An antibody Fv against a bacterial DUF5659 domain protein

Target, DUF5659 domain-containing protein (possibly one domain of it): MHTQPNKITFPTDNFQLACYLISEAIPLHSVDKANPRRVVFVFEESEQRKALTQKFLAYKALVEPHRFFSAQKDLKQLIYQNR

Starting antibody, heavy-chain and light-chain variable domains: VH: EVQLVESGGGLIQPGGSLRLSCSASEFTLSSYAMTWVRQAPGKGLEWVSIIFDNGNTNYADSVKGRFSISRDDSRNTLYLQMNSLRAEDTAVYYCARNSRSPSSGYFNYYMDIWGQGTMVTVSS VL: QSALTQPPSASGSPGQSVTISCTGTRSDIGNFNYVSWYQQHPGKAPKLIISENSKRPSGVPARFSGSKSGNRASLTVSGLQTEDEADYYCSSFLFLLHIIVFGTGTKVTVL

Predicted complex (target, then binder):
């Protein structure tokens, strides 16, 4: 019998953090839109994701502006898809 | 000329390890995202891995945990370390440079420069 | 399992037009915003033919054109020539997921 291990994930409803993580090449795993007033962005867990989140929370995050803007546009498009 | 040359392919038994190299000429490899793509005999193209210019990486699910992409900026060389090889990893492996769209639209990559490929055969 | 589906084959006589479709099959991860096309002759590396849905890189003949509407992209080869006999793959980069996907591939035969 062949089983895949379950993935450890990091959920967040912080839109700016999600955009930051995406702009730094942390892949989005999924988006939970079950509550349209509180969309949850889900990332696979990694040491890189943890380190970036620590920078973000410490007000030490730096972004490349075009990548961050593109992350915002793509993520908004995904959130509002089928509206 | 702008060029990519792969090397390090060969015949290996299942469970073995192999490291592929991709040498870049006439551009700075670390200024681009770089990609490995494979093609099993008679089959289509399959994305394997990408390394971004900030050093972050991603992998196809079929190779996660077994393959590792890296680069050596001083040698202008991309690597793919392949561990726990399986018969289904048998393929020609291409490295490719990702160019990005200059447009004001959504962020994008496409593969504008490809190497010639190196053959990996995993067989008992 | 491919997020992009292509017909397995297409054919035409010299001088005719051939159109290859590339259709997205996943809506839960967003739309495919940009599609690129690659030509591969037997035993050779793939070569970029179309970037950003419709842009031709320098050196690609004008008979190759691309378009996209929604989740469907198309590559058209007008004035088909014998050297156009090859495999063709569409591809997209999914920025949110940071993955590259390839279409299933289309073998074009020149009759």
């Amino acid at each position: 019998m062949h089983t895949q291990p379950n993935k450890i994930t990091f959920p967040t409803d912080n839109f700016q953090l999600a955009c930051y993580l995406i702009s730094e090449a942390i892949p989005l795993h999924s988006v939970d839109k079950a509550n349209p007033r509180r969309v949850v962005f889900v990332f696979e867990e990694s040491e890189q994701r943890k380190a970036l989140t620590q920078k973000f929370l410490a007000y030490k995050a730096l972004v490349e502006p075009h990548r961050f803007f593109s992350a915002q546009k793509d993520l908004k498009q995904l959130i509002y898809q089928n509206r | 000329e702008v060029q990519l040359v792969e090397s390090g392919g060969g015949l290996i038994q299942p469970g073995g390890s192999l490291r592929l190299s991709c040498s870049a000429s006439e551009f700075t490899l670390s200024s681009y995202a770089m990609t490995w793509v494979r093609q099993a005999p008679g089959k289509g193209l399959e994305w394997v891995s990408i390394i971004f210019d900030n050093g972050n990486t991603n992998y196809a699910d079929s190779v996660k945990g077994r393959f590792s992409i890296s680069r050596d900026d001083s040698r202008n060389t991309l690597y793919l370390q392949m561990n726990s090889l399986r018969a289904e990893d048998t393929a020609v492996y291409y490295c490719a440079r990702n160019s990005r769209s200059p447009s004001s639209g959504y962020f994008n990559y496409y593969m504008d420069i490809w190497g010639q490929g190196t053959m990996v055969t995993v067989s008992s | 399992q491919s997020a992009l589906t292509q017909p397995p084959s297409a054919s035409g006589s010299p001088g005719q037009s051939v159109t290859i479709s590339c259709t997205g099959t996943r809506s839960d991860i967003g739309n495919f915003n940009y599609v690129s096309w690659y030509q591969q002759h037997p035993g050779k590396a793939p070569k970029l033919i179309i970037s950003e849905n419709s842009k031709r890189p320098s050196g690609v003949p004008a008979r190759f054109s691309g378009s996209k509407s929604g989740n469907r992209a198309s590559l058209t080869v007008s004035g088909l020539q014998t050297e156009d006999e090859a495999d063709y793959y569409c591809s997209s980069f999914l920025f949110l997921l940071h993955i590259i996907v390839f279409g299933t591939g289309t073998k074009v035969t020149v009759l």

Residues are numbered sequentially along each chain. The antibody sat on a mixed surface of the target. One part was greasy, formed by Ile22, Ala25, Pro27, Leu28, Ala71, Leu75 and Leu78. Around it lay charged and polar residues: Glu24, Glu44, Arg67, Lys73, Asp74 and Gln77. In the starting model, heavy-chain Asn54 and Asn56 hydrogen-bonded to Glu24, and heavy-chain Lys64 formed a salt bridge with Glu44. Heavy-chain Tyr106 and Phe107 lay over Lys73, Asp74 and Arg67, while light-chain Phe95, Leu96 and His98 covered much of the greasy part. The structures and binding outcomes here were all computed, and none has been measured. Each round's mutations were made on the template, meaning the best-scoring design up to that point.

Round 1. The mutations were heavy-chain N56Q, light-chain I29V and light-chain H98F. In the template, Asn56 hydrogen-bonded to the backbone of target Glu24, Ile29 made only slight contact with Leu78, and His98 hydrogen-bonded to the backbone of Ile22 while packing on Ala25, Ile26 and Pro27. The triple mutant scored far below the template, which stayed in place. The model gave no reliable placement, so there were no new contacts to read. Phe98 could not have kept His98's side-chain hydrogen bond, one possible cost among three untested separately.

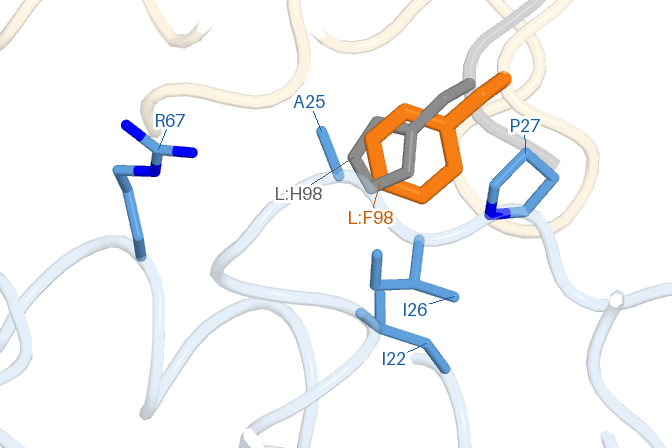
Close-up of light-chain H98F, with the old side chain in gray, the new one in orange and target residues Ile22, Ala25, Ile26, Pro27 and Arg67 in blue. Each close-up shows one of several predicted models, with close polar atoms joined by dashes; the text counts only contacts that most of the models share.

Round 2. Heavy-chain N56Y and N58D were combined with light-chain F95T. Asn56 held the backbone of Glu24, Asn58 packed on Pro27, and Phe95 packed on Ile22, Arg67, Ser70 and Ala71. By the model this version was less likely to bind, and the template stood. Its pose was too uncertain to interpret. Asp58 may have been unwelcome because it brought a negative charge to a region containing Glu24 and Glu44.

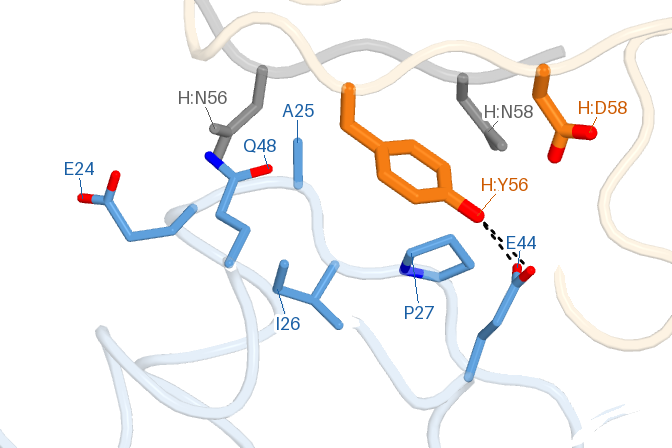
Close-up of heavy-chain N56Y and N58D near target residues Glu24, Ala25, Ile26, Pro27, Glu44 and Gln48.

Round 3. Two light-chain residues became tyrosine, L96Y and H98Y. Leu96 packed on Ile22, Leu28, Asp74, Leu75 and Leu78, and its backbone paired with that of Leu28. His98 bonded to the backbone of Ile22 and packed on the Ala25 to Pro27 stretch. The result was a score far below the template, which was retained. No trustworthy contacts emerged for either tyrosine. Tyr96 may simply have been too large for a position so closely surrounded.

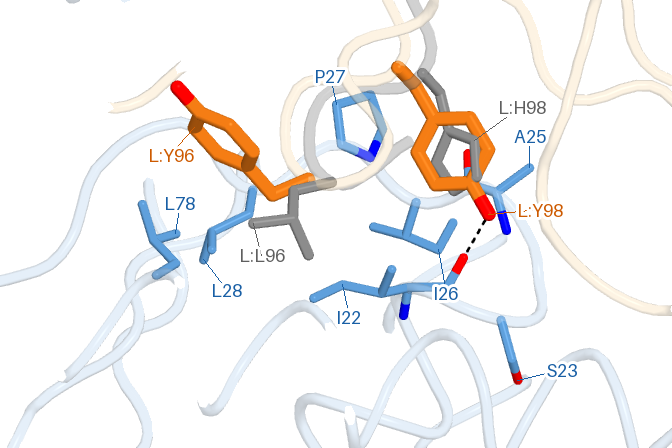
Close-up of light-chain L96Y and H98Y near target residues Ile22, Ser23, Ala25, Ile26, Pro27, Leu28 and Leu78.

Round 4. The heavy-chain mutations were N58W and S104E. Asn58 packed on Pro27, and Ser104 lay near Lys73 with little real contact. The model rated the pair much less likely to bind, leaving the template unchanged. Where the new side chains would settle was unclear. Trp58 is far bulkier than asparagine and may have crowded the surface at Pro27, but the effect of Glu104 was not separated from it.

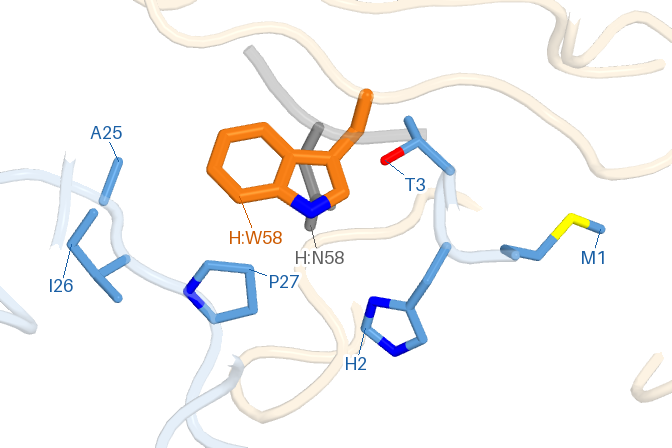
Close-up of heavy-chain N58W near target residues Met1, His2, Thr3, Ala25, Ile26 and Pro27.

Round 5. Heavy-chain D53P and S99V came next. Neither Asp53 nor Ser99 had a lasting contact with the target. The double mutant scored below the template, which remained the reference. With no dependable pose and no contacts to lose, the interface does not explain the drop. Proline's stiffness may have disturbed the loop around position 53.

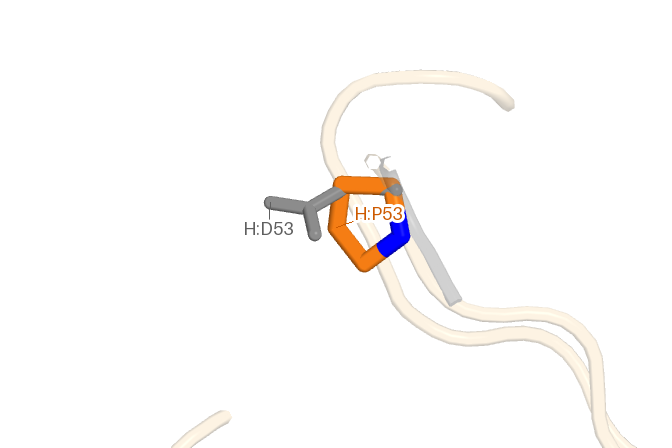
Close-up of heavy-chain D53P, laid onto the earlier design's pose, with no target residue close enough to be drawn.

Round 6. Heavy-chain N56Q was made alone. Asn56 hydrogen-bonded to the backbone of Glu24. The mutant scored above the template and became the new one. Gln56 now packed on Ala25 and Gln48 in place of the old hydrogen bond. Its longer side chain probably helped it reach them while staying polar. Since this mutation was favorable alone, the loss in round 1 more likely involved I29V, H98F or the combination.

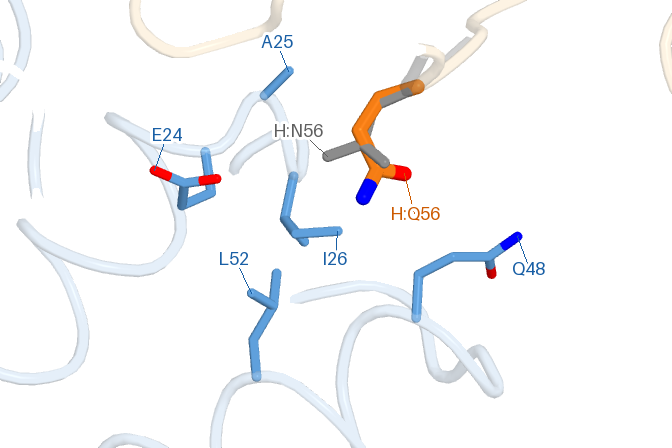
Close-up of heavy-chain N56Q near target residues Glu24, Ala25, Ile26, Gln48 and Leu52.

Round 7. Heavy-chain G105V and F107L were joined by light-chain F95Y. Gly105 made a backbone hydrogen bond to Lys73. Phe107 packed on Arg67 and made a backbone hydrogen bond to Ser70, while Phe95 covered Ile22, Arg67, Ser70 and Ala71. Predicted binding fell far below that of the template, which was carried forward. The new arrangement could not be resolved. Valine is bulkier and less flexible than glycine, which may have strained the loop, but the three changes cannot be told apart.

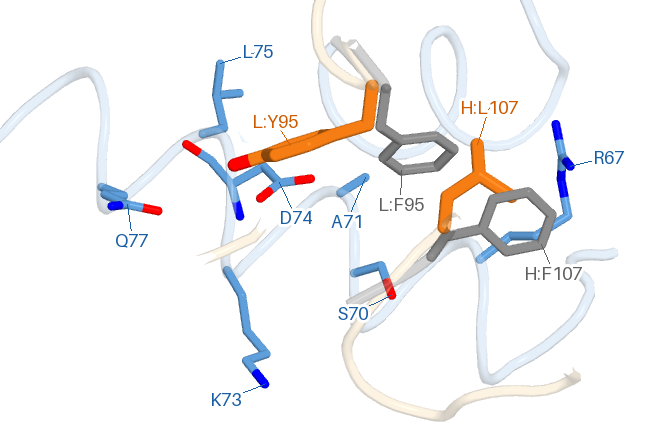
Close-up of light-chain F95Y and heavy-chain F107L, laid onto the earlier design's pose, near target residues Arg67, Ser70, Ala71, Lys73, Asp74, Leu75 and Gln77.

Round 8. The pair was heavy-chain T57K and light-chain L96P. Thr57 had no steady contact with the target; Leu96 still had its broad greasy packing and its backbone pairing with Leu28. This design scored far below the template, so the template held. No firm contacts could be assigned. Proline's rigidity may have disturbed the light-chain loop, though Lys57 could also have contributed.

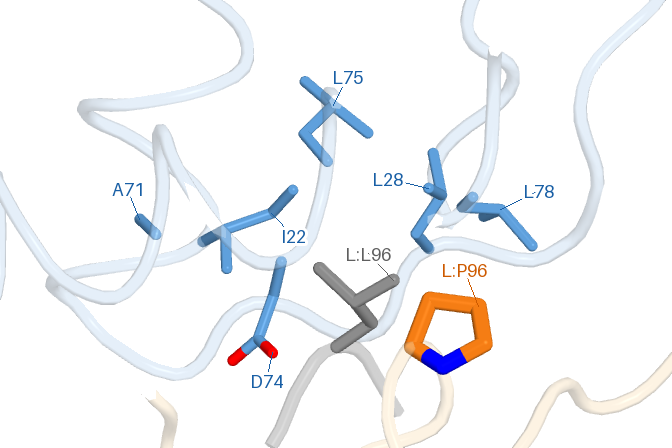
Close-up of light-chain L96P near target residues Ile22, Leu28, Ala71, Asp74, Leu75 and Leu78.

Round 9. Heavy-chain Y106R was combined with light-chain L96F and L97F. Tyr106 packed on Lys73 and Asp74, Leu96 sat among its five target neighbors, and Leu97 only grazed Pro27 and Leu28. The model made this version much less likely to bind, and the template was kept. It offered no settled pose. Arg106 would have placed a positive charge beside Lys73, a possible penalty that nearby Asp74 might have offset only in part.

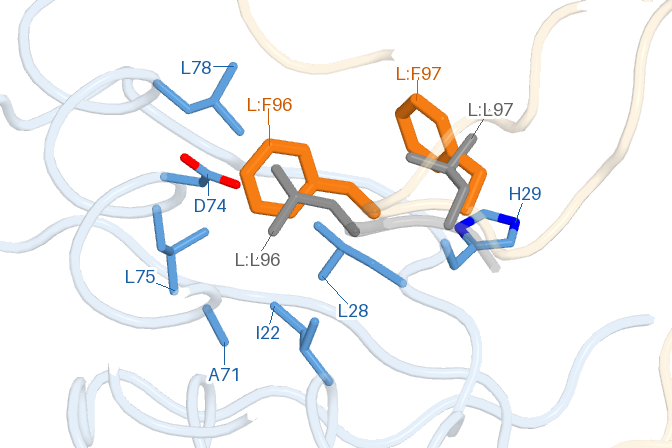
Close-up of light-chain L96F and L97F near target residues Ile22, Leu28, His29, Ala71, Asp74, Leu75 and Leu78.

Round 10. Light-chain L96A and L97F were made together. As before, Leu96 packed broadly and paired with the backbone of Leu28, while Leu97 had slight contact with Pro27 and Leu28. The double mutant scored above the template and replaced it. Ala96 kept the backbone pairing, packed on Leu28 and Asp74, and gained a backbone hydrogen bond to Asp74. Phe97 packed on Leu28 and Leu78. Heavy-chain Tyr106 also gained a hydrogen bond to Asp74, although heavy-chain Phe52 and Asn54 lost contacts with Ala25 and Glu24. Phe97's ring probably took over greasy surface that Leu96 had covered.

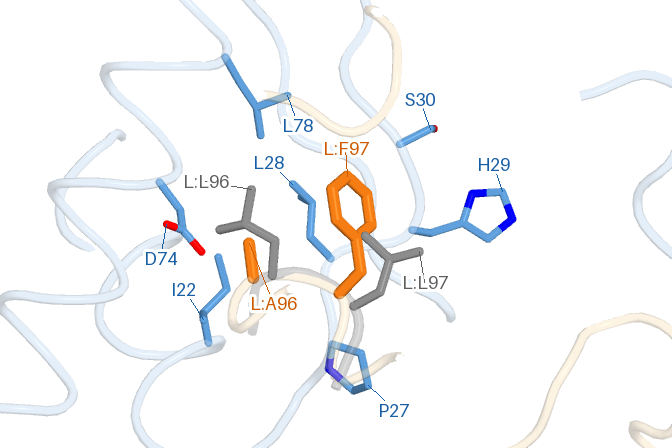
Close-up of light-chain L96A and L97F near target residues Ile22, Pro27, Leu28, His29, Ser30, Asp74 and Leu78.

Round 11. Light-chain H98F was made alone. His98 now packed on Ile22, Ala25 and Pro27. The mutant scored below the template, which stayed. Phe98 kept those contacts and added Ile26, so the loss did not arise from poorer packing at position 98 itself. Elsewhere, Tyr106 lost its hydrogen bond to Asp74, light-chain Asn33 lost Lys73, and Ala96 no longer packed on Asp74. Those polar losses may account for the drop.

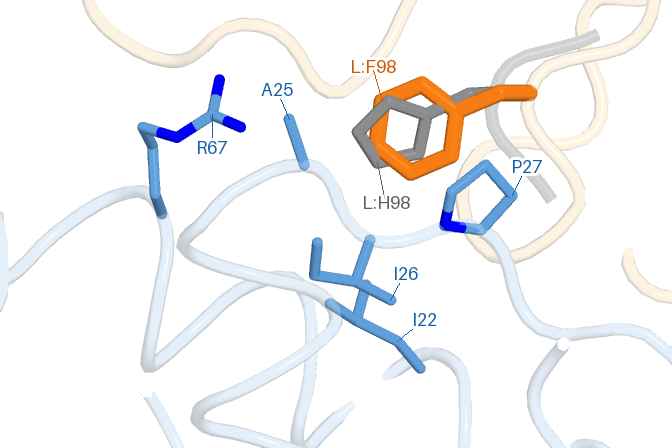
Close-up of light-chain H98F near target residues Ile22, Ala25, Ile26, Pro27 and Arg67.

Round 12. Heavy-chain N98D was combined with light-chain F97L and H98F. Asn98 had no steady target contact, Phe97 packed on Leu28 and Leu78, and His98 packed on Ile22, Ala25 and Pro27. Predicted binding was far below the template's, and nothing was carried forward. The contacts of the triple mutant could not be placed with confidence. Leu97 would have given up an aromatic ring over a greasy patch, a plausible part of the cost.

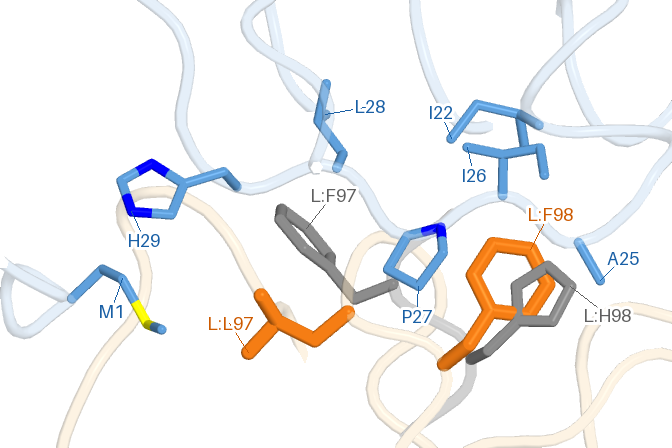
Close-up of light-chain H98F and F97L near target residues Met1, Ile22, Ala25, Ile26, Pro27, Leu28 and His29.

Round 13. Light-chain A96P and H98F were paired. Ala96 had its backbone bonds to Leu28 and Asp74, and His98 had its packing on Ile22, Ala25 and Pro27. The pair scored far below the template, which survived. Pro96 packed on Ile22, Leu28 and Leu78 and kept the Leu28 pairing, while Phe98 retained the contacts of His98. The whole pose shifted, however. Heavy-chain Asp53 gained a salt bridge with Arg67, but Tyr106 lost Ser70, Lys73 and Asp74. H98F alone had cost less in round 11, so Pro96 probably added to the harm.

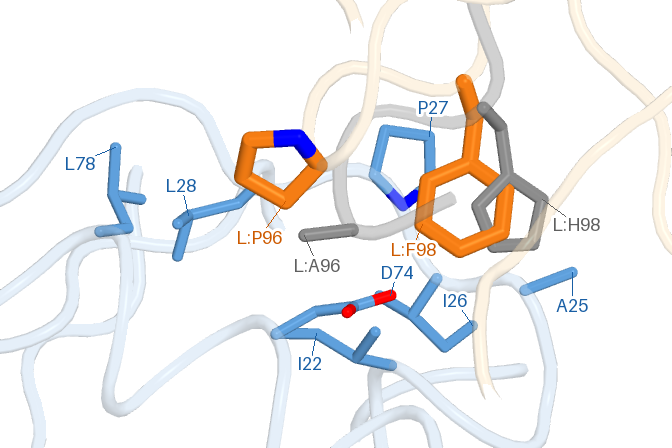
Close-up of light-chain A96P and H98F near target residues Ile22, Ala25, Ile26, Pro27, Leu28, Asp74 and Leu78.

Round 14. Light-chain F97L and H98F were made without any heavy-chain change. Phe97 rested on Leu28 and Leu78, and His98 on Ile22, Ala25 and Pro27. This version, too, was much less likely to bind, by the model, and the template stood. Leu97 only skimmed Pro27 and Leu28, and Phe98 kept Ile22 and Ala25. The pose moved, with heavy-chain Phe107 gaining Ala71 while Tyr106 lost Ser70 and Asp74. The drop was larger than for H98F alone, which suggests that losing Phe97's greasy contact with Leu78 mattered.

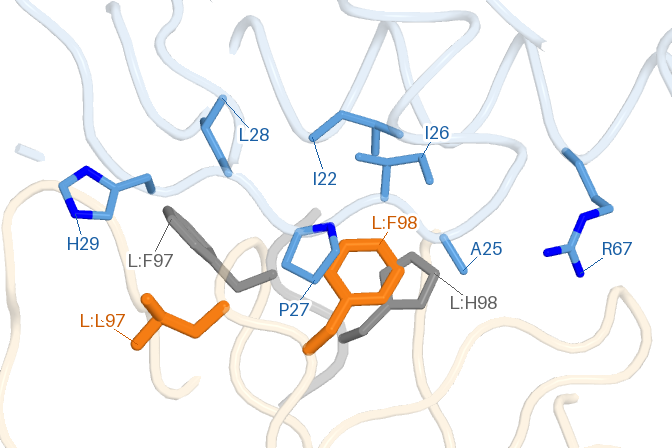
Close-up of light-chain H98F and F97L near target residues Ile22, Ala25, Ile26, Pro27, Leu28, His29 and Arg67.

Round 15. Heavy-chain Q56W accompanied light-chain F32D and F95Q. Gln56 packed on Ala25 and hydrogen-bonded to the backbone of Glu24, Phe32 had no steady target contact, and Phe95 packed on Ile22, Arg67, Ser70 and Ala71. The score came out far below the template, which was left as it was. The model did not settle on a pose. Gln95 may have set a polar group against greasy Ile22 and Ala71, but no single change can be blamed.

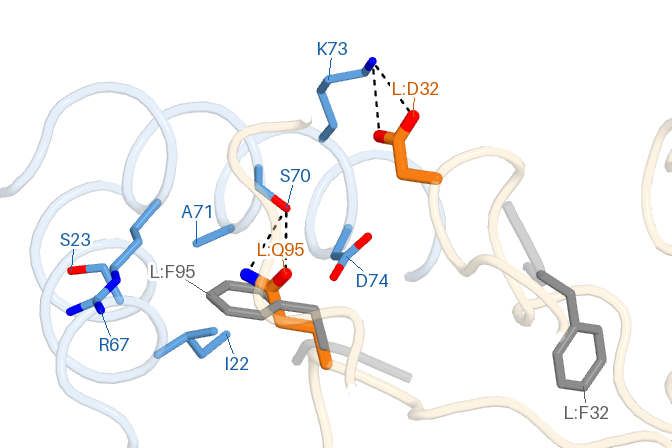
Close-up of light-chain F95Q and F32D near target residues Ile22, Ser23, Arg67, Ser70, Ala71, Lys73 and Asp74.

Round 16. Heavy-chain N98D was combined with light-chain F95G and H98F. Asn98 touched nothing steadily, Phe95 had its four-residue packing, and His98 lay on Ile22, Ala25 and Pro27. The triple mutant scored above the template and took its place. Asp98 still had no steady target contact, Gly95 made only slight contact with Asp74, and Phe98 packed on Ile22, Ala25, Ile26 and Pro27. In the shifted pose, heavy-chain Phe107 packed on the same four residues Phe95 had covered, and Phe52 and Asn54 regained Ala25 and Glu24. Removing Phe95's bulk probably made room for Phe107, but the benefit belongs to the three mutations together.

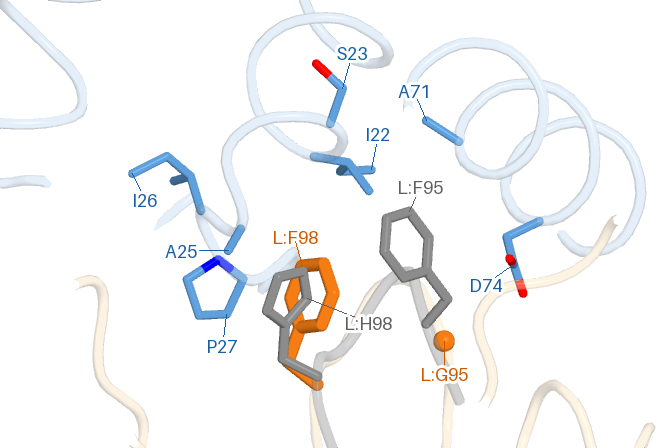
Close-up of light-chain H98F and F95G near target residues Ile22, Ser23, Ala25, Ile26, Pro27, Ala71 and Asp74.

Round 17. Light-chain F98H was made alone. Phe98 packed on Ile22, Ala25, Ile26 and Pro27. The mutant scored below the template, which was retained. His98 kept all four packing contacts and added a hydrogen bond to the backbone of Ile22, so its own contacts do not explain the loss. Elsewhere, Tyr106 lost Gln77 and Phe107 lost Ile22, and the weaker greasy packing of Phe107 may have contributed.

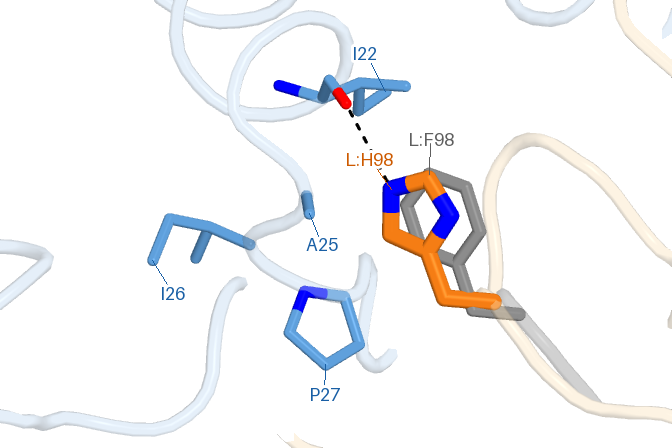
Close-up of light-chain F98H near target residues Ile22, Ala25, Ile26 and Pro27.

The best design overall was the one from round 16, carrying heavy-chain N56Q and N98D with light-chain F95G, L96A, L97F and H98F: VH: EVQLVESGGGLIQPGGSLRLSCSASEFTLSSYAMTWVRQAPGKGLEWVSIIFDNGQTNYADSVKGRFSISRDDSRNTLYLQMNSLRAEDTAVYYCARDSRSPSSGYFNYYMDIWGQGTMVTVSS VL: QSALTQPPSASGSPGQSVTISCTGTRSDIGNFNYVSWYQQHPGKAPKLIISENSKRPSGVPARFSGSKSGNRASLTVSGLQTEDEADYYCSSFLGAFFIIVFGTGTKVTVL

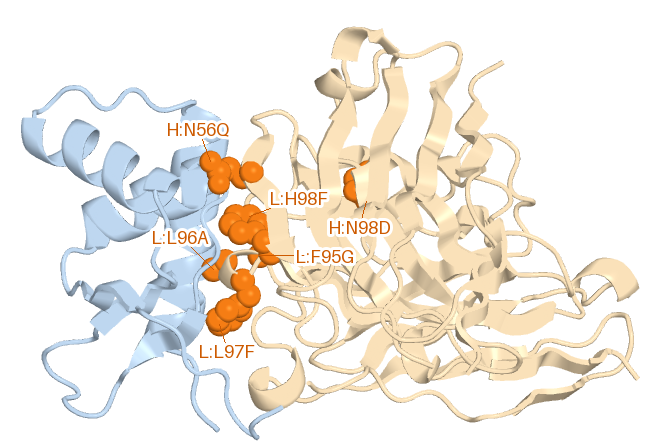
The whole final complex, with the target in pale blue, the binder in pale orange and the side chains that differ from the start as orange spheres.

It scored far above the starting antibody, with a predicted interface of moderate confidence.

For this target, the predictions favor a greasy light-chain loop flanked by polar and aromatic heavy-chain contacts. At light-chain position 96 they favor a small residue such as alanine, with its backbone paired to Leu28; tyrosine, phenylalanine and proline all appeared in designs that scored far lower, though always with other changes. Position 97 favors phenylalanine over Leu28 and Leu78. Position 98 depends on its neighbors: histidine scored higher beside Phe95, phenylalanine higher in the design with Gly95 and heavy-chain Asp98. Glycine at 95 is favored only as part of that combination, where heavy-chain Phe107 covers Ile22, Arg67, Ser70 and Ala71.

On the heavy chain, position 56 favors a polar, flexible glutamine near Ala25 and Gln48; tyrosine and tryptophan appeared only in lower-scoring combinations. Asn54 facing Glu24, Asn58 on Pro27, Lys64 paired with Glu44, and Tyr106 over Lys73 and Asp74 are sensible to keep, although none was tested alone. The predictions advise against bulk at light-chain position 96 and, less certainly, against acidic or very large residues at heavy-chain position 58 and a positive charge at heavy-chain position 106.